# Nanobody design against a putative anti-sigma factor antagonist

The target was a putative anti-sigma factor antagonist from Ilumatobacter, or possibly one domain of it. The site combined an exposed β-strand edge with the face of a neighbouring helix.

Target sequence: MREPSGQLDLEIVVRGEIGHPRAELRVAGEFDRLQVGRFDKAATALSEAIEQLTVDLSRTTIIDSAALGSLVRLRHALDRRGCTLRVVVATPFQETVLRVSGLFDFLGVEVGDRP

Starting nanobody: QVQLQESGGGLVQAGGSLTLSCAVSGLTLIDYLLGWFRQAPGKEREFVAAINIALDVTYYTDSVKGRFTISRDNAKNTVFLQMNSLKPEDTAVYYCAALRASRAGGILRGVNPDYWGQGTQVTVSS

Predicted structure:
């Protein structure tokens, strides 16, 4: 049995009480143009069913402009459904990407502990 | 005909590990979310873990995060649940289940899977 390597891993953690479901979408590896399609599909499926979505970028090694565009699209989609978005970063690189893009406040970015 | 066949259950001490397997026949896996639910005595059946085969996206309930890992064998129509750091609270009958991927959001809302296996007992002693 082989595991993918050098790609994006997407893991969803489901929590919350009945009636108040929440999810954490954990993103690890290279979050870039090649992977935004997978991210969009995973996040869209969740946004229809939950009250809060946390996107945890703390284990990403690359975040490019396509990935940022994906996050902006997600924020707009969640706003239409009344679902709260939180974005978590941990490294100086990740924080800098979100700040220099001008999206830090818009995406509700929080700086968390590193994995 | 669709069959989901679980194996790998048993008795293990707290802190131990087990691997569950689910062999699937009669389905085109890429159209499905495959995963595991469990039911402890006197409790409702609850979601544990699943994988969307087409997207290679994994799902976990919070209580197993970091301890359980779901995986698949690309060629053999088999899904695995690696259970580490087992606790007495993990004691349950574990059921393999399949749900069309188009309905995957339903796991969060308690929608019943389309197919179930027969269940395999996992008992974690203290």
């Amino acid at each position: 049995m082989r595991e993918p390597s050098g790609q994006l891993d997407l893991e969803i953690v489901v929590r919350g009480e009945i009636g108040h479901p929440r999810a954490e979408l954990r993103v690890a590896g290279e979050f870039d143009r090649l992977q935004v399609g997978r991210f969009d599909k995973a996040a869209t499926a969740l946004s229809e069913a939950i009250e809060q979505l946390t996107v945890d970028l703390s284990r990403t090694t690359i975040i490019d402009s396509a990935a940022l565009g994906s996050l902006v699209r997600l924020r707009h989609a969640l706003d239409r459904r009344g679902c709260t978005l939180r974005v978590v970063v941990a490294t100086p690189f990740q924080e800098t990407v979100l700040r220099v893009s001008g999206l830090f406040d818009f995406l509700g970015v929080e700086v968390g502990d590193r994995p | 005909q669709v069959q989901l066949q679980e194996s790998g259950g048993g008795l293990v001490q707290a802190g131990g590990s087990l691997t569950l397997s689910c062999a699937v026949s009669g389905l085109t896996l890429i159209d499905y979310l495959l995963g595991w639910f469990r039911q402890a005595p006197g409790k409702e059946r609850e979601f544990v873990a699943a994988i969307n085969i087409a997207l290679d996206v994994t799902y976990y309930t919070d209580s197993v995060k970091g301890r359980f890992t779901i995986s698949r064998d690309n060629a053999k129509n088999t899904v695995f649940l690696q259970m580490n750091s087992l606790k007495p609270e993990d004691t349950a009958v574990y059921y393999c289940a399949a749900l069309r991927a188009s309905r995957a959001g339903g796991i969060l809302r308690g929608v019943n899977p389309d197919y179930w296996g027969q269940g395999t007992q996992v008992t974690v002693s203290s």

Numbering is sequential along each chain and follows no antibody scheme. All structures and outcomes here were predicted by computation, and none was checked by experiment.

In the starting model, binder Thr58, Tyr60 and Asp62, running from CDR2 into the framework, paired backbone to backbone with the target strand at Leu10, Ile12 and Val14. Asp62 also formed a salt bridge with target Arg15. CDR2 met the target helix around Arg38, and CDR3 met it around Ala49. Each candidate carried substitutions in the binder and was compared with the template, the best design up to that point.

## 1. Thr28→Ile, Asp56→Glu

Thr28 in CDR1 had no lasting target contact, while Asp56 in CDR2 made a backbone hydrogen bond to target Arg38. The candidate was predicted to bind better and became the template. Glu56 kept that bond and Ile28 stayed out of the interface, so the contacts did not explain the gain or single out either substitution.

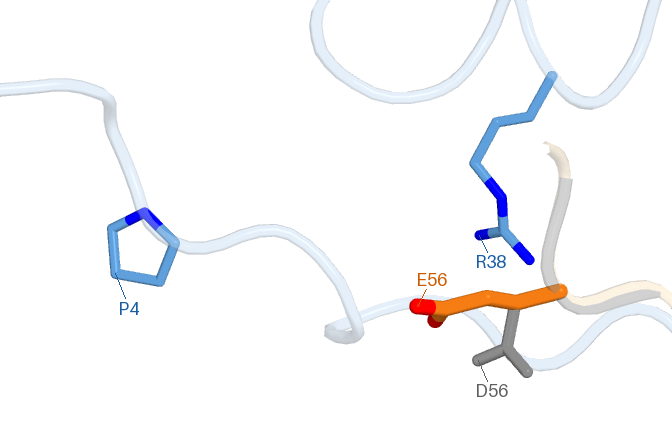
Asp56→Glu near target Pro4 and Arg38, with the old side chain gray, the new one orange and target residues blue. Dashes in these pictures mark polar contacts in a single prediction; a bond that most other predictions lack is treated as absent in the text.

## 2. Tyr59→Trp

Tyr59 in CDR2 rested against target Ile12, within the paired strand. The substitution was predicted to destabilize the complex severely. No reliable binding arrangement emerged. The larger indole may not have fitted between the target's strand and helix without disturbing the backbone pairing.

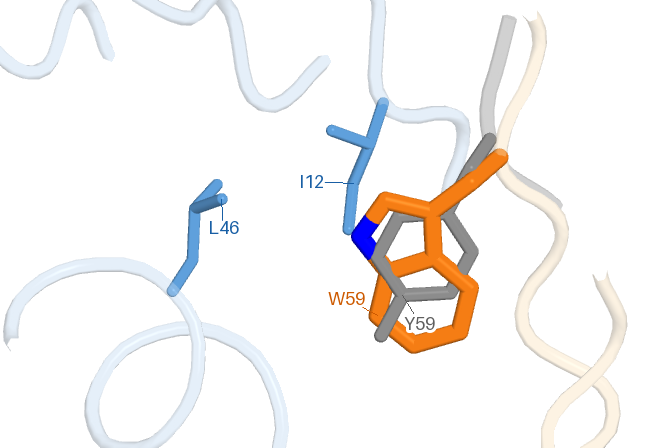
Tyr59→Trp with target Ile12 and Leu46.

## 3. Tyr59→Trp, Ala104→Glu, Leu108→Tyr

Tyr59 contacted target Ile12; in CDR3, Ala104 grazed target Ala45 and Leu108 lay against target Val14 and Ala49. Predicted affinity was far lower. The binder could not be placed with confidence. Trp59 alone had done the same, so the effects of the CDR3 substitutions could not be read.

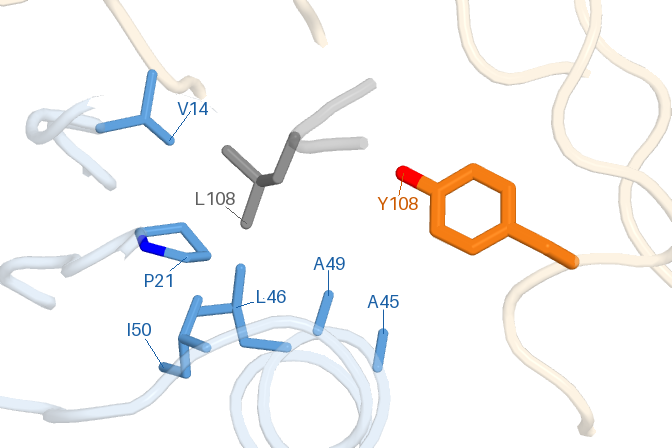
Leu108→Tyr, laid onto the template's pose, with target Val14, Pro21, Ala49 and Ile50.

## 4. Ile30→Ser, Asn52→Asp, Arg109→Tyr

Neither Ile30 in CDR1 nor Asn52 in CDR2 consistently touched the target, whereas Arg109 in CDR3 leaned on target Ala49. The result was a predicted gain, and all three substitutions entered the template. Tyr109 contacted target Pro21 and Ala49 and hydrogen-bonded to the Ala49 backbone, while Ser30 and Asp52 made no regular contact. Aromatic rings often sit well against proline, but the gain could not be assigned to tyrosine alone.

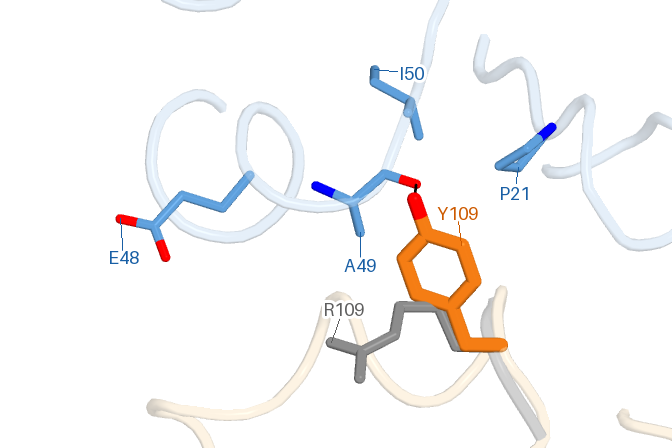
Arg109→Tyr with target Pro21, Glu48, Ala49 and Ile50.

## 5. Leu55→Gly, Tyr59→Gly

Leu55 in CDR2 lay along target Arg38 and Lys41 and made a backbone hydrogen bond to Arg38; Tyr59 covered target Ile12. This candidate was predicted to bind much worse. Its position on the target was uncertain. The glycines probably both removed packing surface and loosened the backbone, though their shares of the loss were unknown.

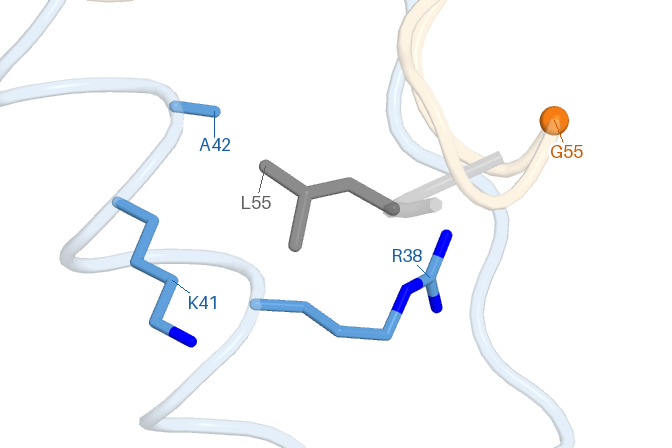
Leu55→Gly, laid onto the template's pose, with target Arg38, Lys41 and Ala42.

## 6. Leu55→Phe

Here Leu55, the side chain against target Arg38 and Lys41, was replaced alone. A large predicted loss followed. Phe55 retained the backbone bond and the Lys41 contact but no longer packed against Arg38, while binder Thr58 gained a hydrogen bond to the backbone of target Leu10. A flat ring may have matched the aliphatic stems of the two basic residues less well than leucine, although these modest changes hardly accounted for so large a loss.

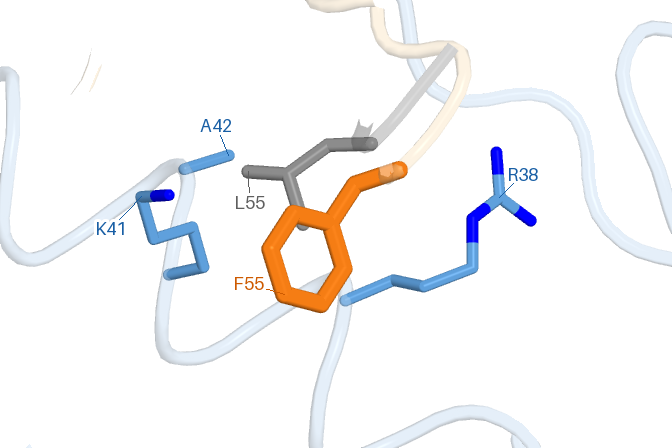
Leu55→Phe with target Arg38, Lys41 and Ala42.

## 7. Gly105→Met, Leu108→Tyr, Tyr109→Arg

In CDR3, Gly105 shared a backbone hydrogen bond with target Ala45, Leu108 sat among target Val14, Pro21, Ala49 and Ile50, and Tyr109 engaged target Pro21 and Ala49. Together the substitutions were predicted to destabilize the complex greatly.

Met105 lost the backbone bond and lay against target Val14, Leu46 and Ala49. Tyr108 kept only Val14, and Arg109 just brushed target Glu48 and Ala49. In the framework, Phe47 lost its contact with target Val14, while Lys65 gained a salt bridge to target Glu24. The bulkier residues at 105 and 108 may have competed for one hydrophobic patch.

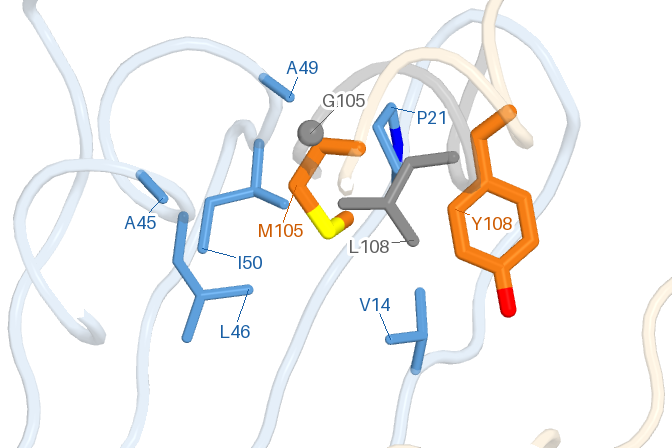
Leu108→Tyr and Gly105→Met with target Val14, Pro21, Ala45, Leu46, Ala49 and Ile50.

## 8. Val57→Arg, Thr58→Leu, Tyr109→Asn

Val57 in CDR2 nestled among target Leu10, Ile12 and Ala42, Thr58 paired with the target strand, and Tyr109 touched target Pro21 and Ala49. Predicted affinity fell sharply. No dependable model of the complex resulted. Placing a long, charged arginine in valine's nonpolar niche was a plausible cause, but it was not tried alone.

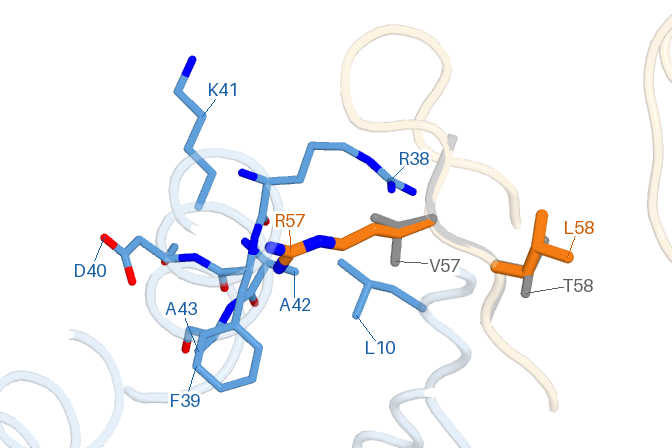
Val57→Arg and Thr58→Leu, laid onto the template's pose, with target Leu10 and Arg38 through Ala43.

## 9. Val57→Tyr

Val57 bridged the target's strand, at Leu10 and Ile12, and its helix, at Ala42. With tyrosine there, the nanobody was predicted to bind far worse. Again its placement was unreliable. The space probably suited a small nonpolar side chain, an interpretation that also fitted the arginine candidate.

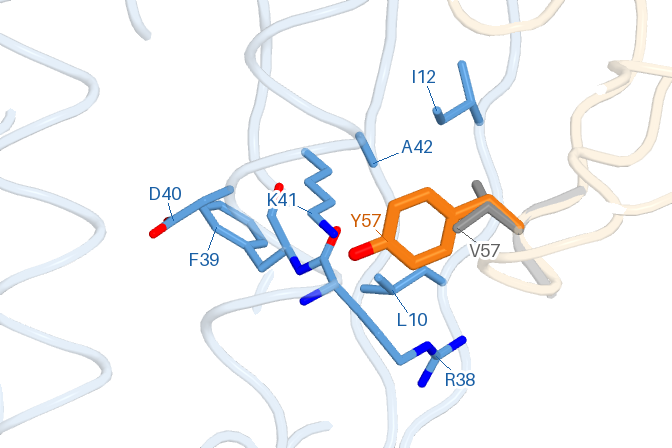
Val57→Tyr, laid onto the template's pose, with target Leu10, Ile12 and Arg38 through Ala42.

## 10. Tyr109→Trp

Tyr109 contacted target Pro21 and Ala49 and hydrogen-bonded to the latter's backbone. Predicted affinity was about the same, and the template was kept. Trp109 preserved both interactions with Ala49 but not the Pro21 contact, which suggested that this contact was dispensable.

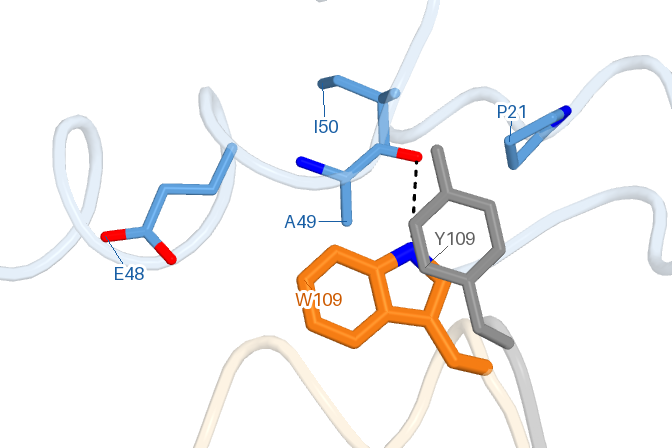
Tyr109→Trp with target Pro21, Glu48, Ala49 and Ile50.

## 11. Thr58→Ser, Tyr59→Gln

Thr58 made backbone hydrogen bonds with target Leu10 and Ile12, and Tyr59 rested on Ile12. The pair brought a large predicted loss. Gln59 still touched Ile12, but Ser58 lost the bond to Leu10 and the binder shifted. Binder Phe47 and Leu108 left target Val14, and Leu55 stopped packing against target Arg38. Instead, binder Ile107 met target Leu46 and Ala49, and Tyr109 met Val14. Threonine and tyrosine both favor β-strands, so their replacements may have held the paired segment less firmly.

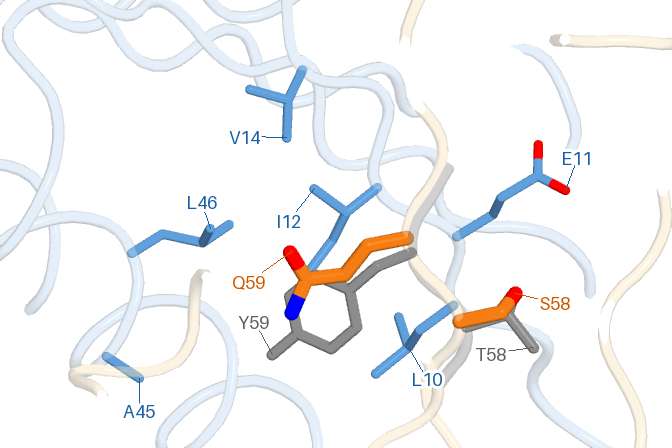
Thr58→Ser and Tyr59→Gln with target Leu10, Glu11, Ile12, Val14, Ala45 and Leu46.

## 12. Leu108→Ser

Leu108 occupied the nonpolar patch formed by target Val14, Pro21, Ala49 and Ile50. Predicted binding was essentially unchanged, and leucine stayed in the template. Ser108 only skimmed target Val14, Arg15, Gly16, Pro21 and Ile50. The contacts did not explain why so much packing could be given up without a clear cost.

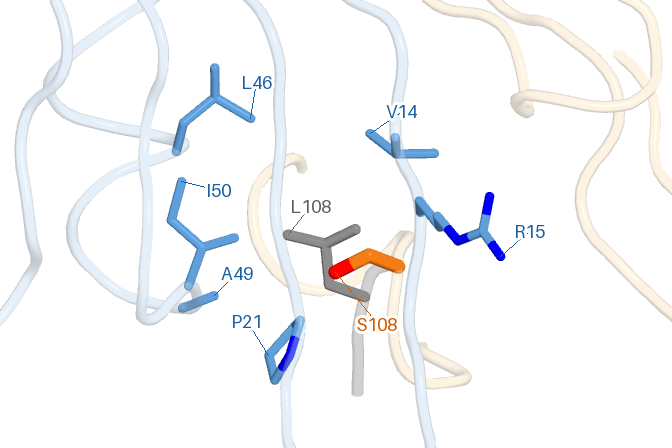
Leu108→Ser with target Val14, Arg15, Pro21, Leu46, Ala49 and Ile50.

## 13. Tyr109→Gln

The Tyr109 ring lay beside target Pro21 and Ala49. Glutamine gave neither a clear predicted gain nor a loss and was not carried forward. Like tryptophan, it contacted Ala49 and bonded to its backbone, so an aromatic ring appeared unnecessary here.

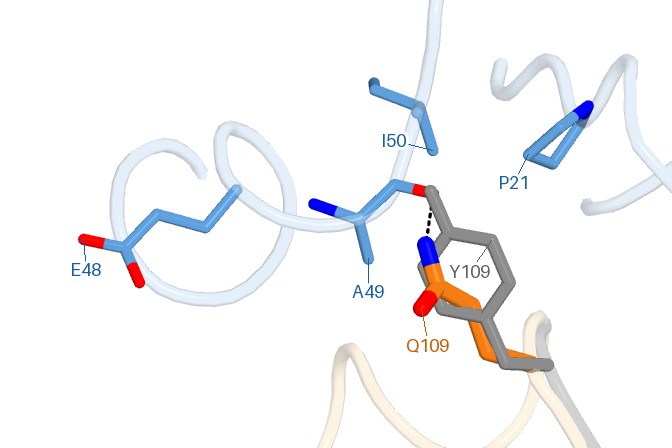
Tyr109→Gln with target Pro21, Glu48, Ala49 and Ile50.

## 14. Ala104→Arg, Tyr109→Ala

Ala104 scarcely reached target Ala45, while Tyr109 engaged target Pro21 and Ala49. The candidate was predicted to bind about as well as the template, which was retained. Ala109 made no sustained contact, but Arg104 settled against Ala45 and binder Leu108 reached target Leu46. Binder Phe47, Leu55 and Val57 lost packing against target Val14, Arg38 and Ala42, respectively. Either the new contacts offset the losses, or the lost ones, including those of position 109, mattered little.

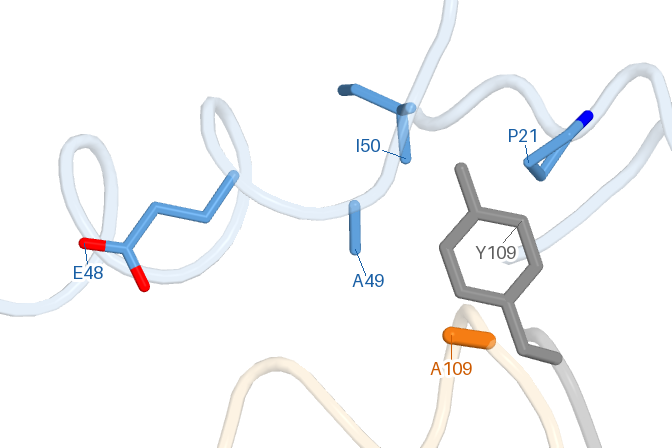
Tyr109→Ala with target Pro21, Glu48, Ala49 and Ile50.

## 15. Leu108→Ile

Leu108 touched target Val14, Pro21, Ala49 and Ile50. Its isomer was predicted to stabilize the complex and was adopted. Ile108 kept the same partners, and binder Tyr59 gained a contact with target Leu46. Branching nearer the backbone may have let CDR3 and CDR2 settle more closely on the target. Since serine had been tolerated, shape seemed a likelier explanation than hydrophobicity alone.

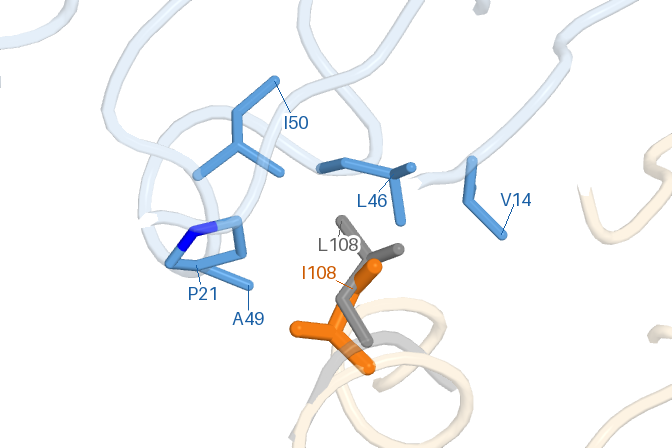
Leu108→Ile with target Val14, Pro21, Leu46, Ala49 and Ile50.

## The final design and the target's preferences

Candidate 15 was the best overall, carrying Thr28→Ile, Ile30→Ser, Asn52→Asp, Asp56→Glu, Leu108→Ile and Arg109→Tyr. Its predicted affinity was far higher than the starting nanobody's, and its interface was modelled with confidence.

Final nanobody: QVQLQESGGGLVQAGGSLTLSCAVSGLILSDYLLGWFRQAPGKEREFVAAIDIALEVTYYTDSVKGRFTISRDNAKNTVFLQMNSLKPEDTAVYYCAALRASRAGGIIYGVNPDYWGQGTQVTVSS

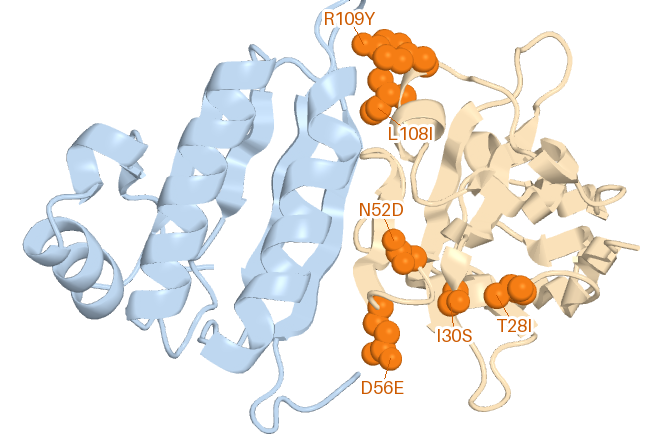
The final complex, with the target pale blue, the binder pale orange and side chains that differ from the start as orange spheres.

The predictions favored a binder that paired with the target's strand edge through Thr58, Tyr60 and Asp62, although the last two were never varied. Beside that pairing, they favored aliphatic Leu55 against target Arg38 and Lys41, small nonpolar Val57 among target Leu10, Ile12 and Ala42, and Tyr59 over target Ile12 and Leu46.

CDR3 was more forgiving. Isoleucine was the preferred residue at 108 for the patch around target Val14 and Ile50. At 109, tyrosine, tryptophan and glutamine served about equally, each bonding to the backbone of target Ala49, and even alanine was tolerated alongside Arg104.

The predictions argued against larger aromatic residues at binder positions 55, 57 and 59, each costly on its own. They also disfavored the combinations that trimmed side chains at 55, 58 or 59, placed a charge at 57, or added bulk at both 105 and 108.